The target is the putative host cell surface-exposed lipoprotein Ltp-like HTH region domain-containing protein from Microlunatus sp. Gsoil 973.

Target sequence, possibly a single domain: MGGMSKKGLIDQLSSPYGEGFDRADAKFAVNHITVNWNHQAALSAESYLEMGGMSESALIDQLHSPYGEQFTLKQARYGAHYAYTHH

Starting minibinder: MTTKEIFYEVLQVLKKKKGISKETKKKIEEFIKAVLETPEEQVDIFYFLAKTNPEYKGKSFNDLLVELNA

Predicted starting complex, target first:
Amino acid sequence: MGGMSKKGLIDQLSSPYGEGFDRADAKFAVNHITVNWNHQAALSAESYLEMGGMSESALIDQLHSPYGEQFTLKQARYGAHYAYTHH
Amino acid sequence: MTTKEIFYEVLQVLKKKKGISKETKKKIEEFIKAVLETPEEQVDIFYFLAKTNPEYKGKSFNDLLVELNA
Repeated sequence: MGGMSKKGLIDQLSSPYGEGFDRADAKFAVNHITVNWNHQAALSAESYLEMGGMSESALIDQLHSPYGEQFTLKQARYGAHYAYTHH
Repeated sequence: MTTKEIFYEVLQVLKKKKGISKETKKKIEEFIKAVLETPEEQVDIFYFLAKTNPEYKGKSFNDLLVELNA
């Protein structure tokens, strides 16, 4: 199980190495679905904790990093905290 | 929402967007079919691989669903 960030989904849909859709079209589509992105960050955080555990600060970095999950910092903090205290 | 549900919903919106070419709509419809045919848990695994495994990173998710389900 894992979560999906808004930016990660846009990148997957619009990357020339991914689906290759027009980026503006990808942004339009992603902004017109209803998703609880905080909950997605929590799901992603739970998956990382299951794989080997991380400090809460390391988990925030993984969720926010442009080389990681690409959640916003607010979402990454929410997800990491929730997973760490409610798993 | 699961990853499968998110892909299904976003692809439906993309398909209905004004100005999308007939060729692009066909690609979207094929992608939707692949998503629907793939069990939810496998969609989660394949998306995780697409994000983290260098061999799969950046590859078309539709192609990955077809290849890994073959």

The complexes here are computer models, and every binding outcome is predicted from them rather than measured.

## Variant 1: I28A/F48R/F61L/N62D

Q: What does I28A/F48R/F61L/N62D do to the starting binder, our first template?

A: Predicted binding hardly changes, so the template stays. R48 trades phenylalanine's contact with target M51 for a salt bridge to target E69 and hydrogen bonds to the backbone of target G2 and G3. A28 still touches target F21, and the backbone at 61 and 62 still bonds to target E19.

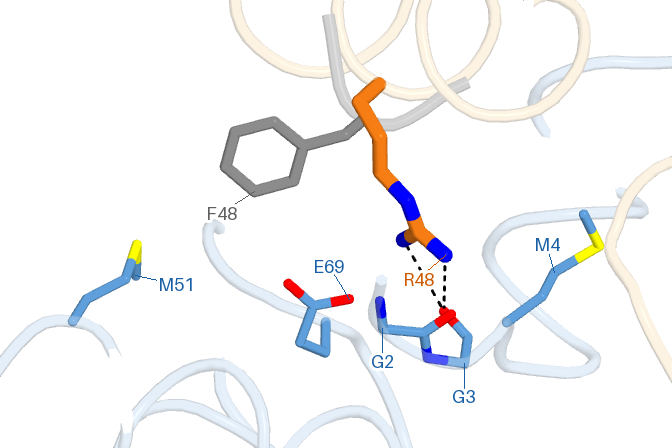
F48R near target G2, G3, M51 and E69, with the old side chain gray, the new one orange and target residues blue. These views use one predicted model apiece and draw its polar contacts as dashes; the discussion ignores those that don't recur across predictions.

## Variant 2: V10E/D44E/F48Y/A50E

Q: How does V10E/D44E/F48Y/A50E fare?

A: It is predicted to bind far more weakly, and no reliable pose emerges. Binder V10 normally nestles among target L13, A29, V30 and I33. Burying a charge there could be costly, though the blame cannot be pinned on one swap.

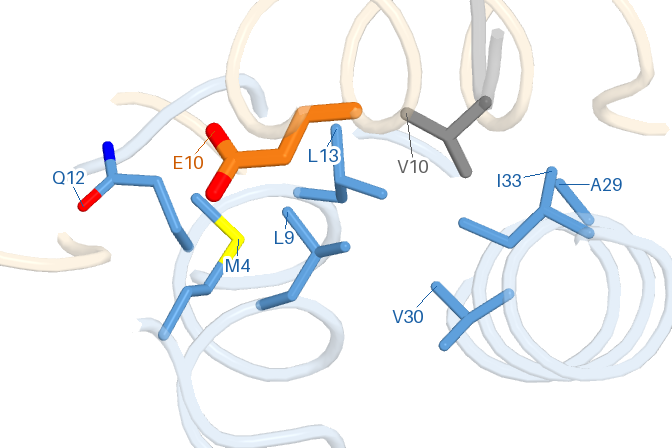
V10E laid onto the earlier pose, near target L13, A29, V30 and I33.

## Variant 3: D44E

Q: What about D44E alone?

A: It is expected to make little difference and is not kept. The longer acid in helix 3 loosens its contact with target M1, while binder F48 picks one up.

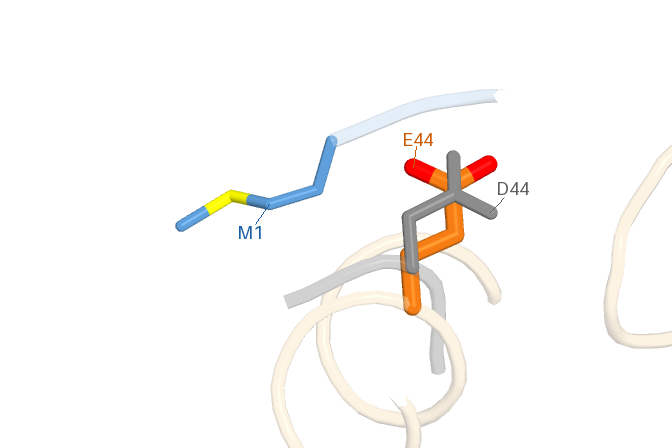
D44E beside target M1.

## Variant 4: F61L

Q: Does F61L, in helix 4, matter?

A: It is predicted to boost binding and becomes the template. Either residue hydrogen-bonds to target E19 through its backbone, and although binder F48 gains contact with target M1, the contacts don't clearly explain the benefit. The other swaps in variant 1 may have masked it.

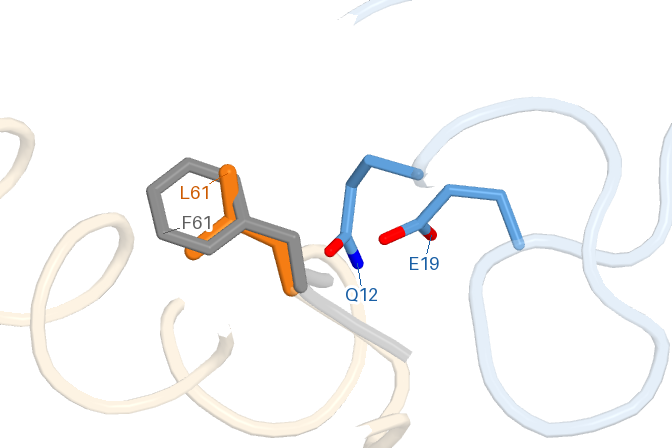
F61L near target Q12 and E19.

## Variant 5: I28Y

Q: What happens with I28Y in helix 2?

A: The swap is expected to hurt badly. Tyrosine keeps isoleucine's contact with target F21 and adds hydrogen bonds to target D25 and the backbone of target D22. However, binder T3 and I6 lose target M4, suggesting that the bulky ring pushes the interface out of alignment.

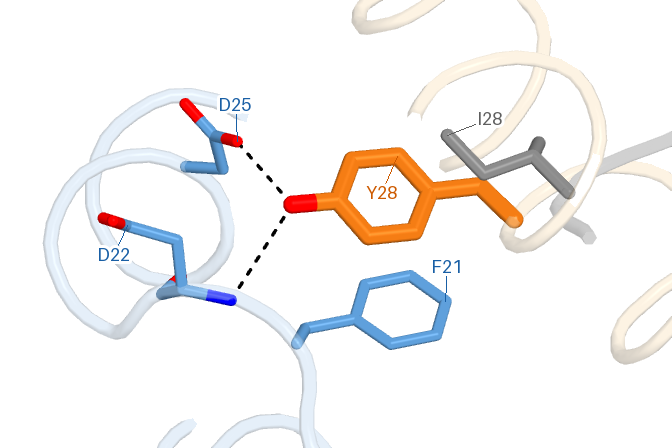
I28Y with target F21, D22 and D25.

## Variant 6: F31W

Q: And F31W, a turn farther along?

A: This variant is predicted to bind much more weakly. Tryptophan retains the contact with target E19 and reaches target F21, but binder I20 loses target D25. The larger ring may crowd its neighbors.

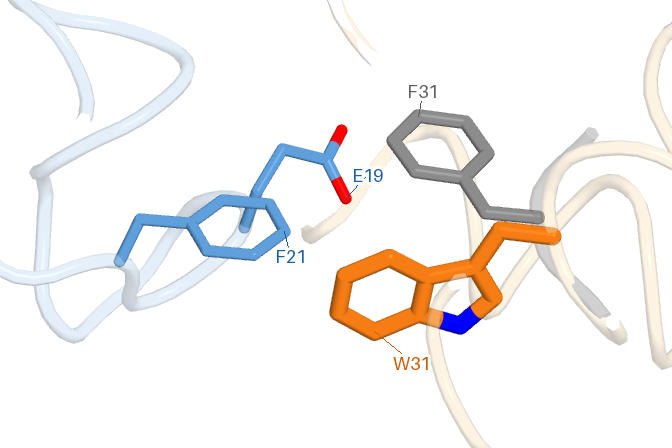
F31W with target E19 and F21.

## Variant 7: F7W

Q: How does F7W in helix 1 compare?

A: It is predicted to bind more tightly and joins F61L in the template. Phenylalanine touched target M4 and L9, whereas tryptophan spans target L9, Q12, L13 and E19. Its broader ring probably covers this partly nonpolar surface well enough to outweigh the backbone hydrogen bonds lost at binder G58 and K59.

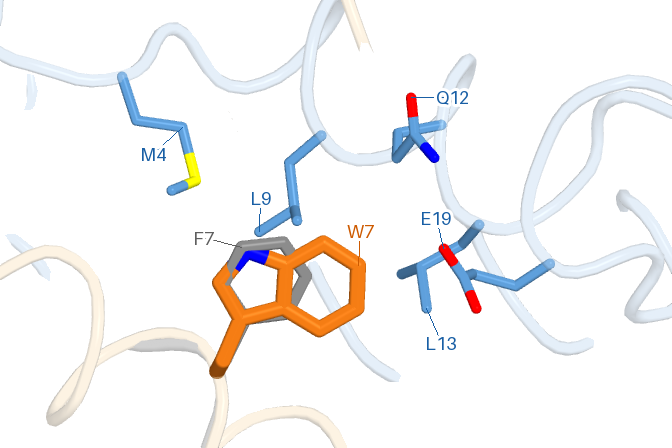
F7W among target M4, L9, Q12, L13 and E19.

## Variant 8: I45E

Q: What does I45E do in helix 3?

A: It is predicted to diminish binding. Isoleucine only grazes target M1, and glutamate makes no lasting contact, so the interface offers little explanation.

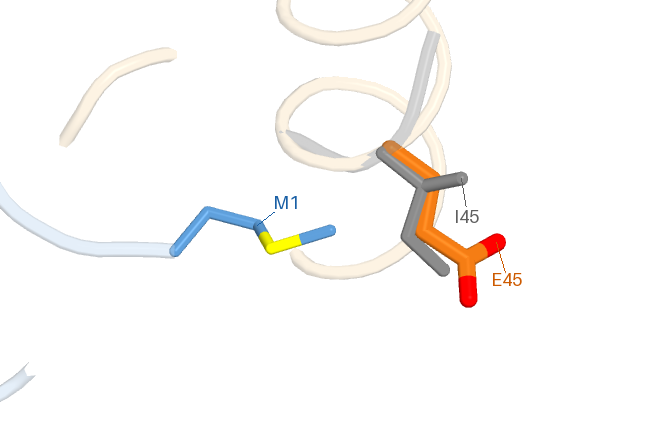
I45E near target M1.

## Variant 9: Q42A

Q: What about nearby Q42A?

A: Predicted binding holds steady, and the template is unchanged. Neither glutamine nor alanine consistently reaches the target.

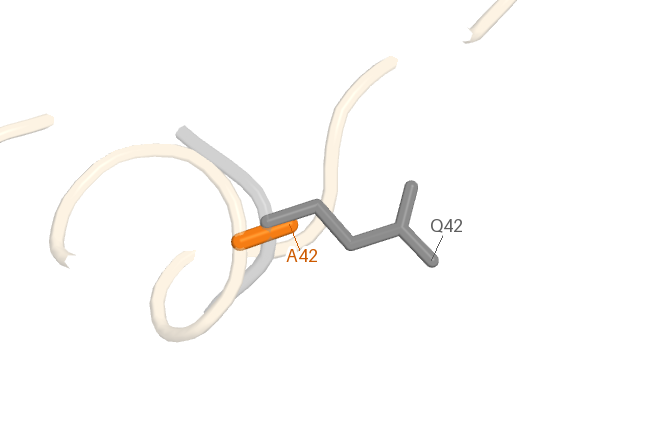
Q42A, with no target residue close enough to draw.

## Variant 10: Q12M/D44E/A50L/N62L

Q: What comes of combining Q12M/D44E/A50L/N62L?

A: The set is expected to help, and all four swaps enter the template. E44 keeps contact with target M1 and now hydrogen-bonds to the backbone of target G2. Nearby, binder F48 gains target M51, and binder K51 bonds to the backbone of target G3.

The other swaps change little locally: binder M12 has no steady partner, L50 only brushes target Q12, and L62 retains the backbone bond to target E19. D44E alone was neutral on the starting template, so no single swap can claim the credit.

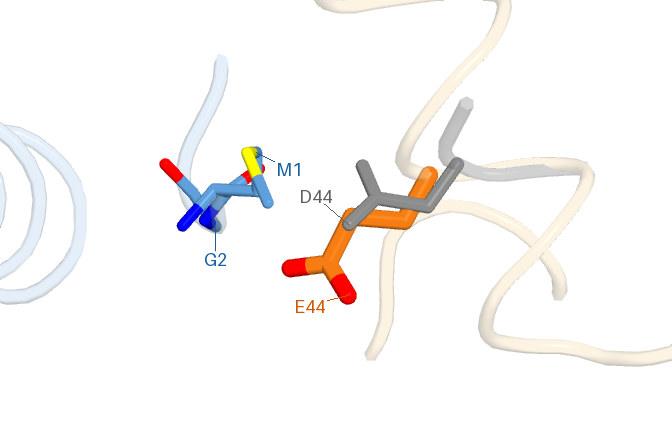
D44E with target M1 and G2.

## Variant 11: I28P

Q: How does the binder respond to I28P?

A: It is predicted to bind more weakly. Proline scarcely reaches target F21, where isoleucine rested, and binder K27 loses its hold on target E19 and F21. Lacking a backbone NH, proline may distort helix 2.

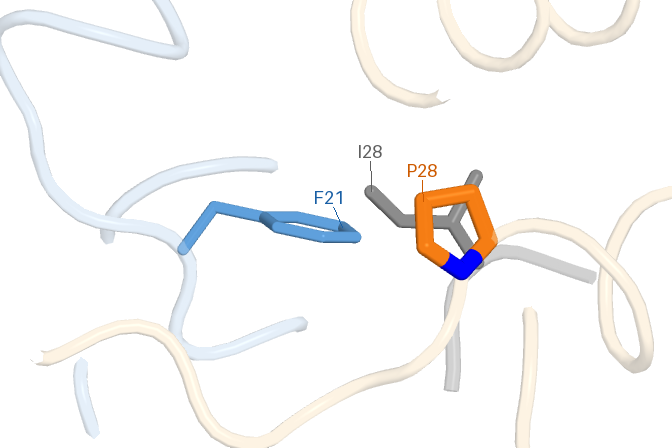
I28P beside target F21.

## Variant 12: L50Y

Q: What is the effect of L50Y in helix 3?

A: It is predicted to diminish binding sharply. Tyrosine turns a glancing contact with target Q12 into close packing and a hydrogen bond, but binder Y47 and K59 lose that same partner. The new ring seems to displace more than it contributes.

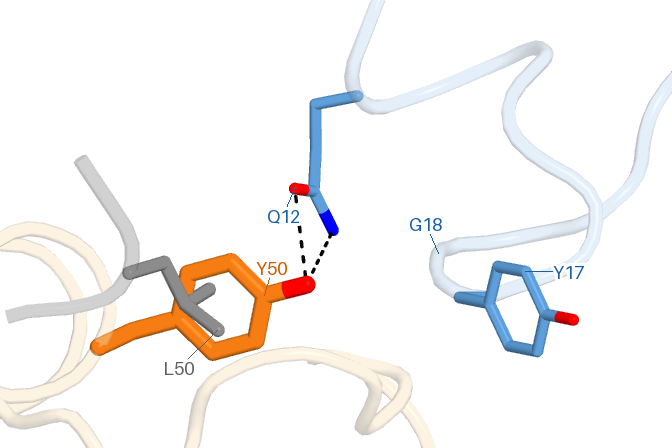
L50Y near target Q12, Y17 and G18.

## Variant 13: V13Q/K17I/Y47F/L61Y

Q: Where does V13Q/K17I/Y47F/L61Y lead?

A: The combination is expected to hurt greatly, and the pose shifts. Position 13 slides from target F28 and A29 to target I33 and T34. I17 cannot form lysine's salt bridge to target D25, and F47 loses target M4 and Q12, though Y61 keeps its backbone bond to target E19. The lost contacts may have held the binder in register.

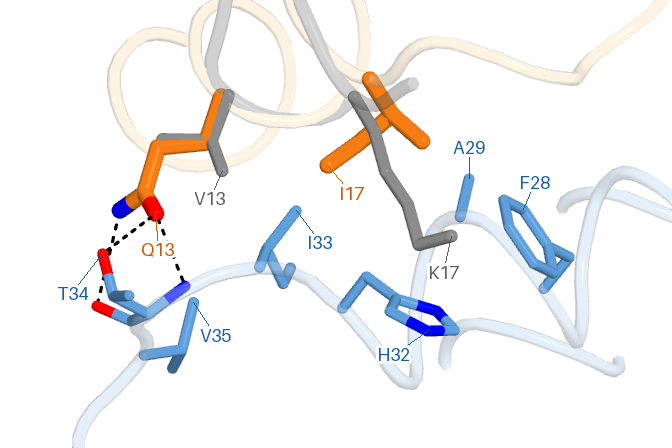
K17I and V13Q near target F28, A29, H32, I33 and T34, with the old binder laid onto the new pose.

## Variant 14: V13Q

Q: What does V13Q do by itself?

A: It is predicted to bind about as well as the template, which stays. Glutamine in helix 1 keeps target A29 and exchanges target F28 for H32. This swap alone therefore does not explain the previous drop.

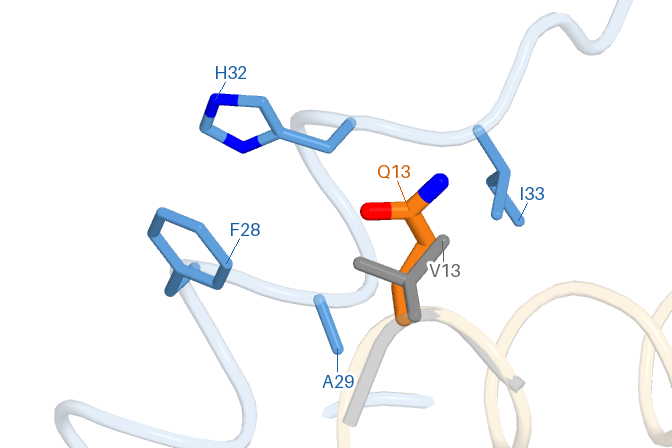
V13Q with target F28, A29, H32 and I33.

## Variant 15: K51Y

Q: How about K51Y in helix 3?

A: It is expected to hurt. Tyrosine hydrogen-bonds to target Q70 and the backbone of target G68 and E69, but gives up lysine's salt bridge to target E69 and its bond to target G3. A flexible positive charge apparently suits this spot better.

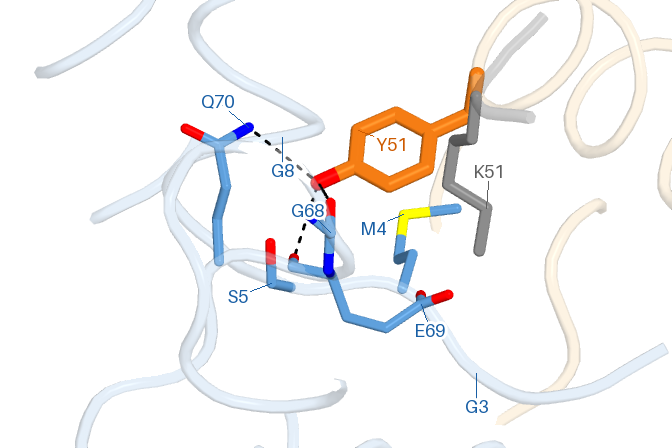
K51Y near target G3, G8, G68, E69 and Q70.

## Variant 16: W7I/V10I/S60N/L61F

Q: What follows from W7I/V10I/S60N/L61F?

A: Far weaker binding is predicted. I7 merely skims target L9 where tryptophan covered a broad patch, and I10 gains target L9 but loses target A29 and V30. Positions 60 and 61 no longer hydrogen-bond to target E19. Any of these losses could contribute.

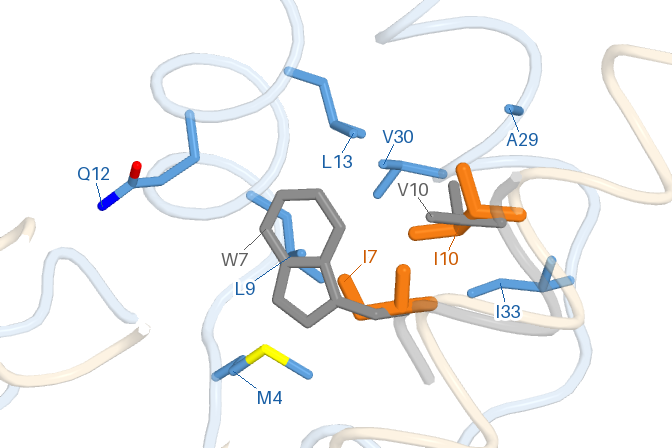
V10I and W7I among target L9, Q12, L13, A29, V30 and I33.

## Variant 17: M1Q

Q: Does M1Q at the binder's N terminus change anything?

A: No real change in binding is expected, and methionine stays. Glutamine adds contacts with target T34 and V35, while the hydrogen bond to target Q40 persists through the binder's backbone.

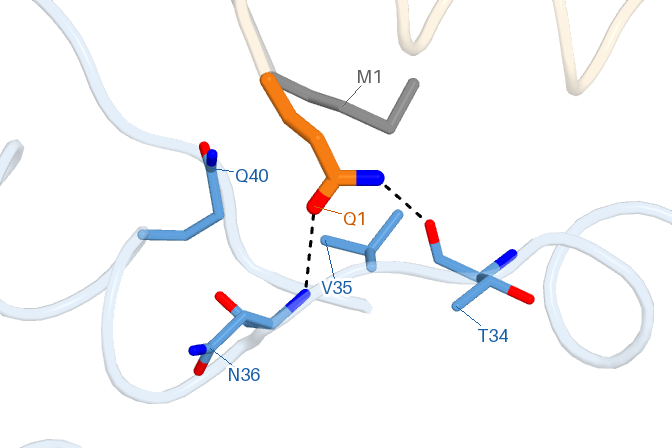
M1Q near target T34, V35 and Q40.

## Variant 18: V10S

Q: What happens with V10S in helix 1?

A: Predicted binding is about level, and valine stays. Serine only lightly touches the nonpolar patch that valine occupied, while binder E9 gains contact with target I33, perhaps compensating.

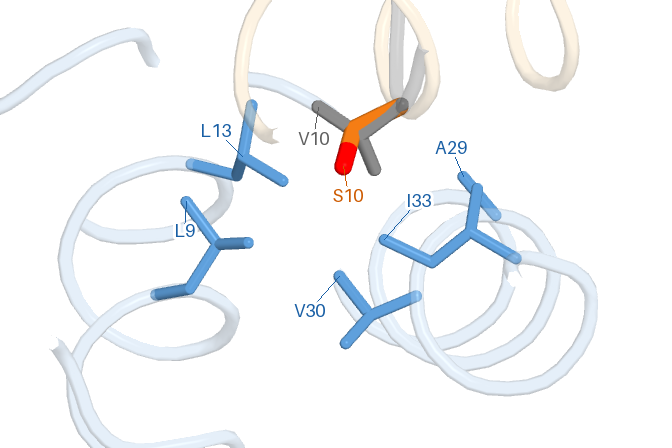
V10S among target L9, L13, A29, V30 and I33.

## What this target wants

The best design is variant 10, carrying F7W/Q12M/D44E/A50L/F61L/N62L. It is predicted to bind far more tightly than the start, with a confidently modeled interface.

Final sequence: MTTKEIWYEVLMVLKKKKGISKETKKKIEEFIKAVLETPEEQVEIFYFLLKTNPEYKGKSLLDLLVELNA

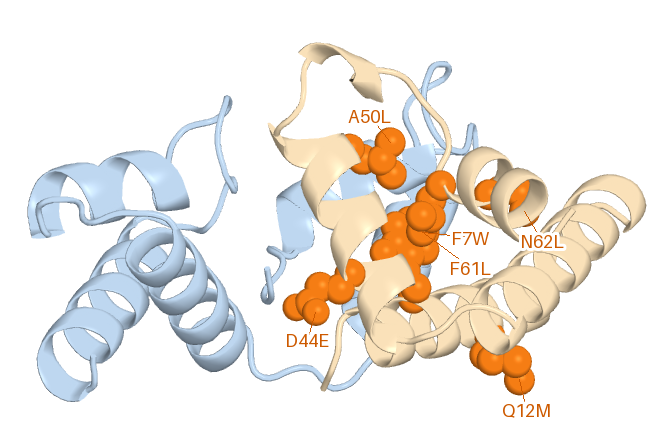
The final complex, with the target pale blue, the binder pale orange and side chains that differ from the start as orange spheres.

The predictions favor a largely nonpolar face on binder helix 1, with tryptophan at 7 against target L9 and L13, supported by binder I6, V10 and L14. Position 10 tolerates small, uncharged serine, and 13 accepts glutamine. Around target F21, they favor moderate bulk, as in binder I28 and F31.

Polar contacts complete the favored interface. Binder lysines 17 and 51 pair with target D25 and E69, while binder E44, Y47 and F48 meet the target's N-terminal stretch. Target E19 hydrogen-bonds with binder S60 and the backbone at 61 and 62, and leucine is preferred over phenylalanine at 61.

The models argue against larger aromatics at 28, 31 and 50, proline at 28, tyrosine at 51, and glutamate at 45 and possibly 10. They also disfavor side chains that win new hydrogen bonds at the expense of their neighbors' contacts.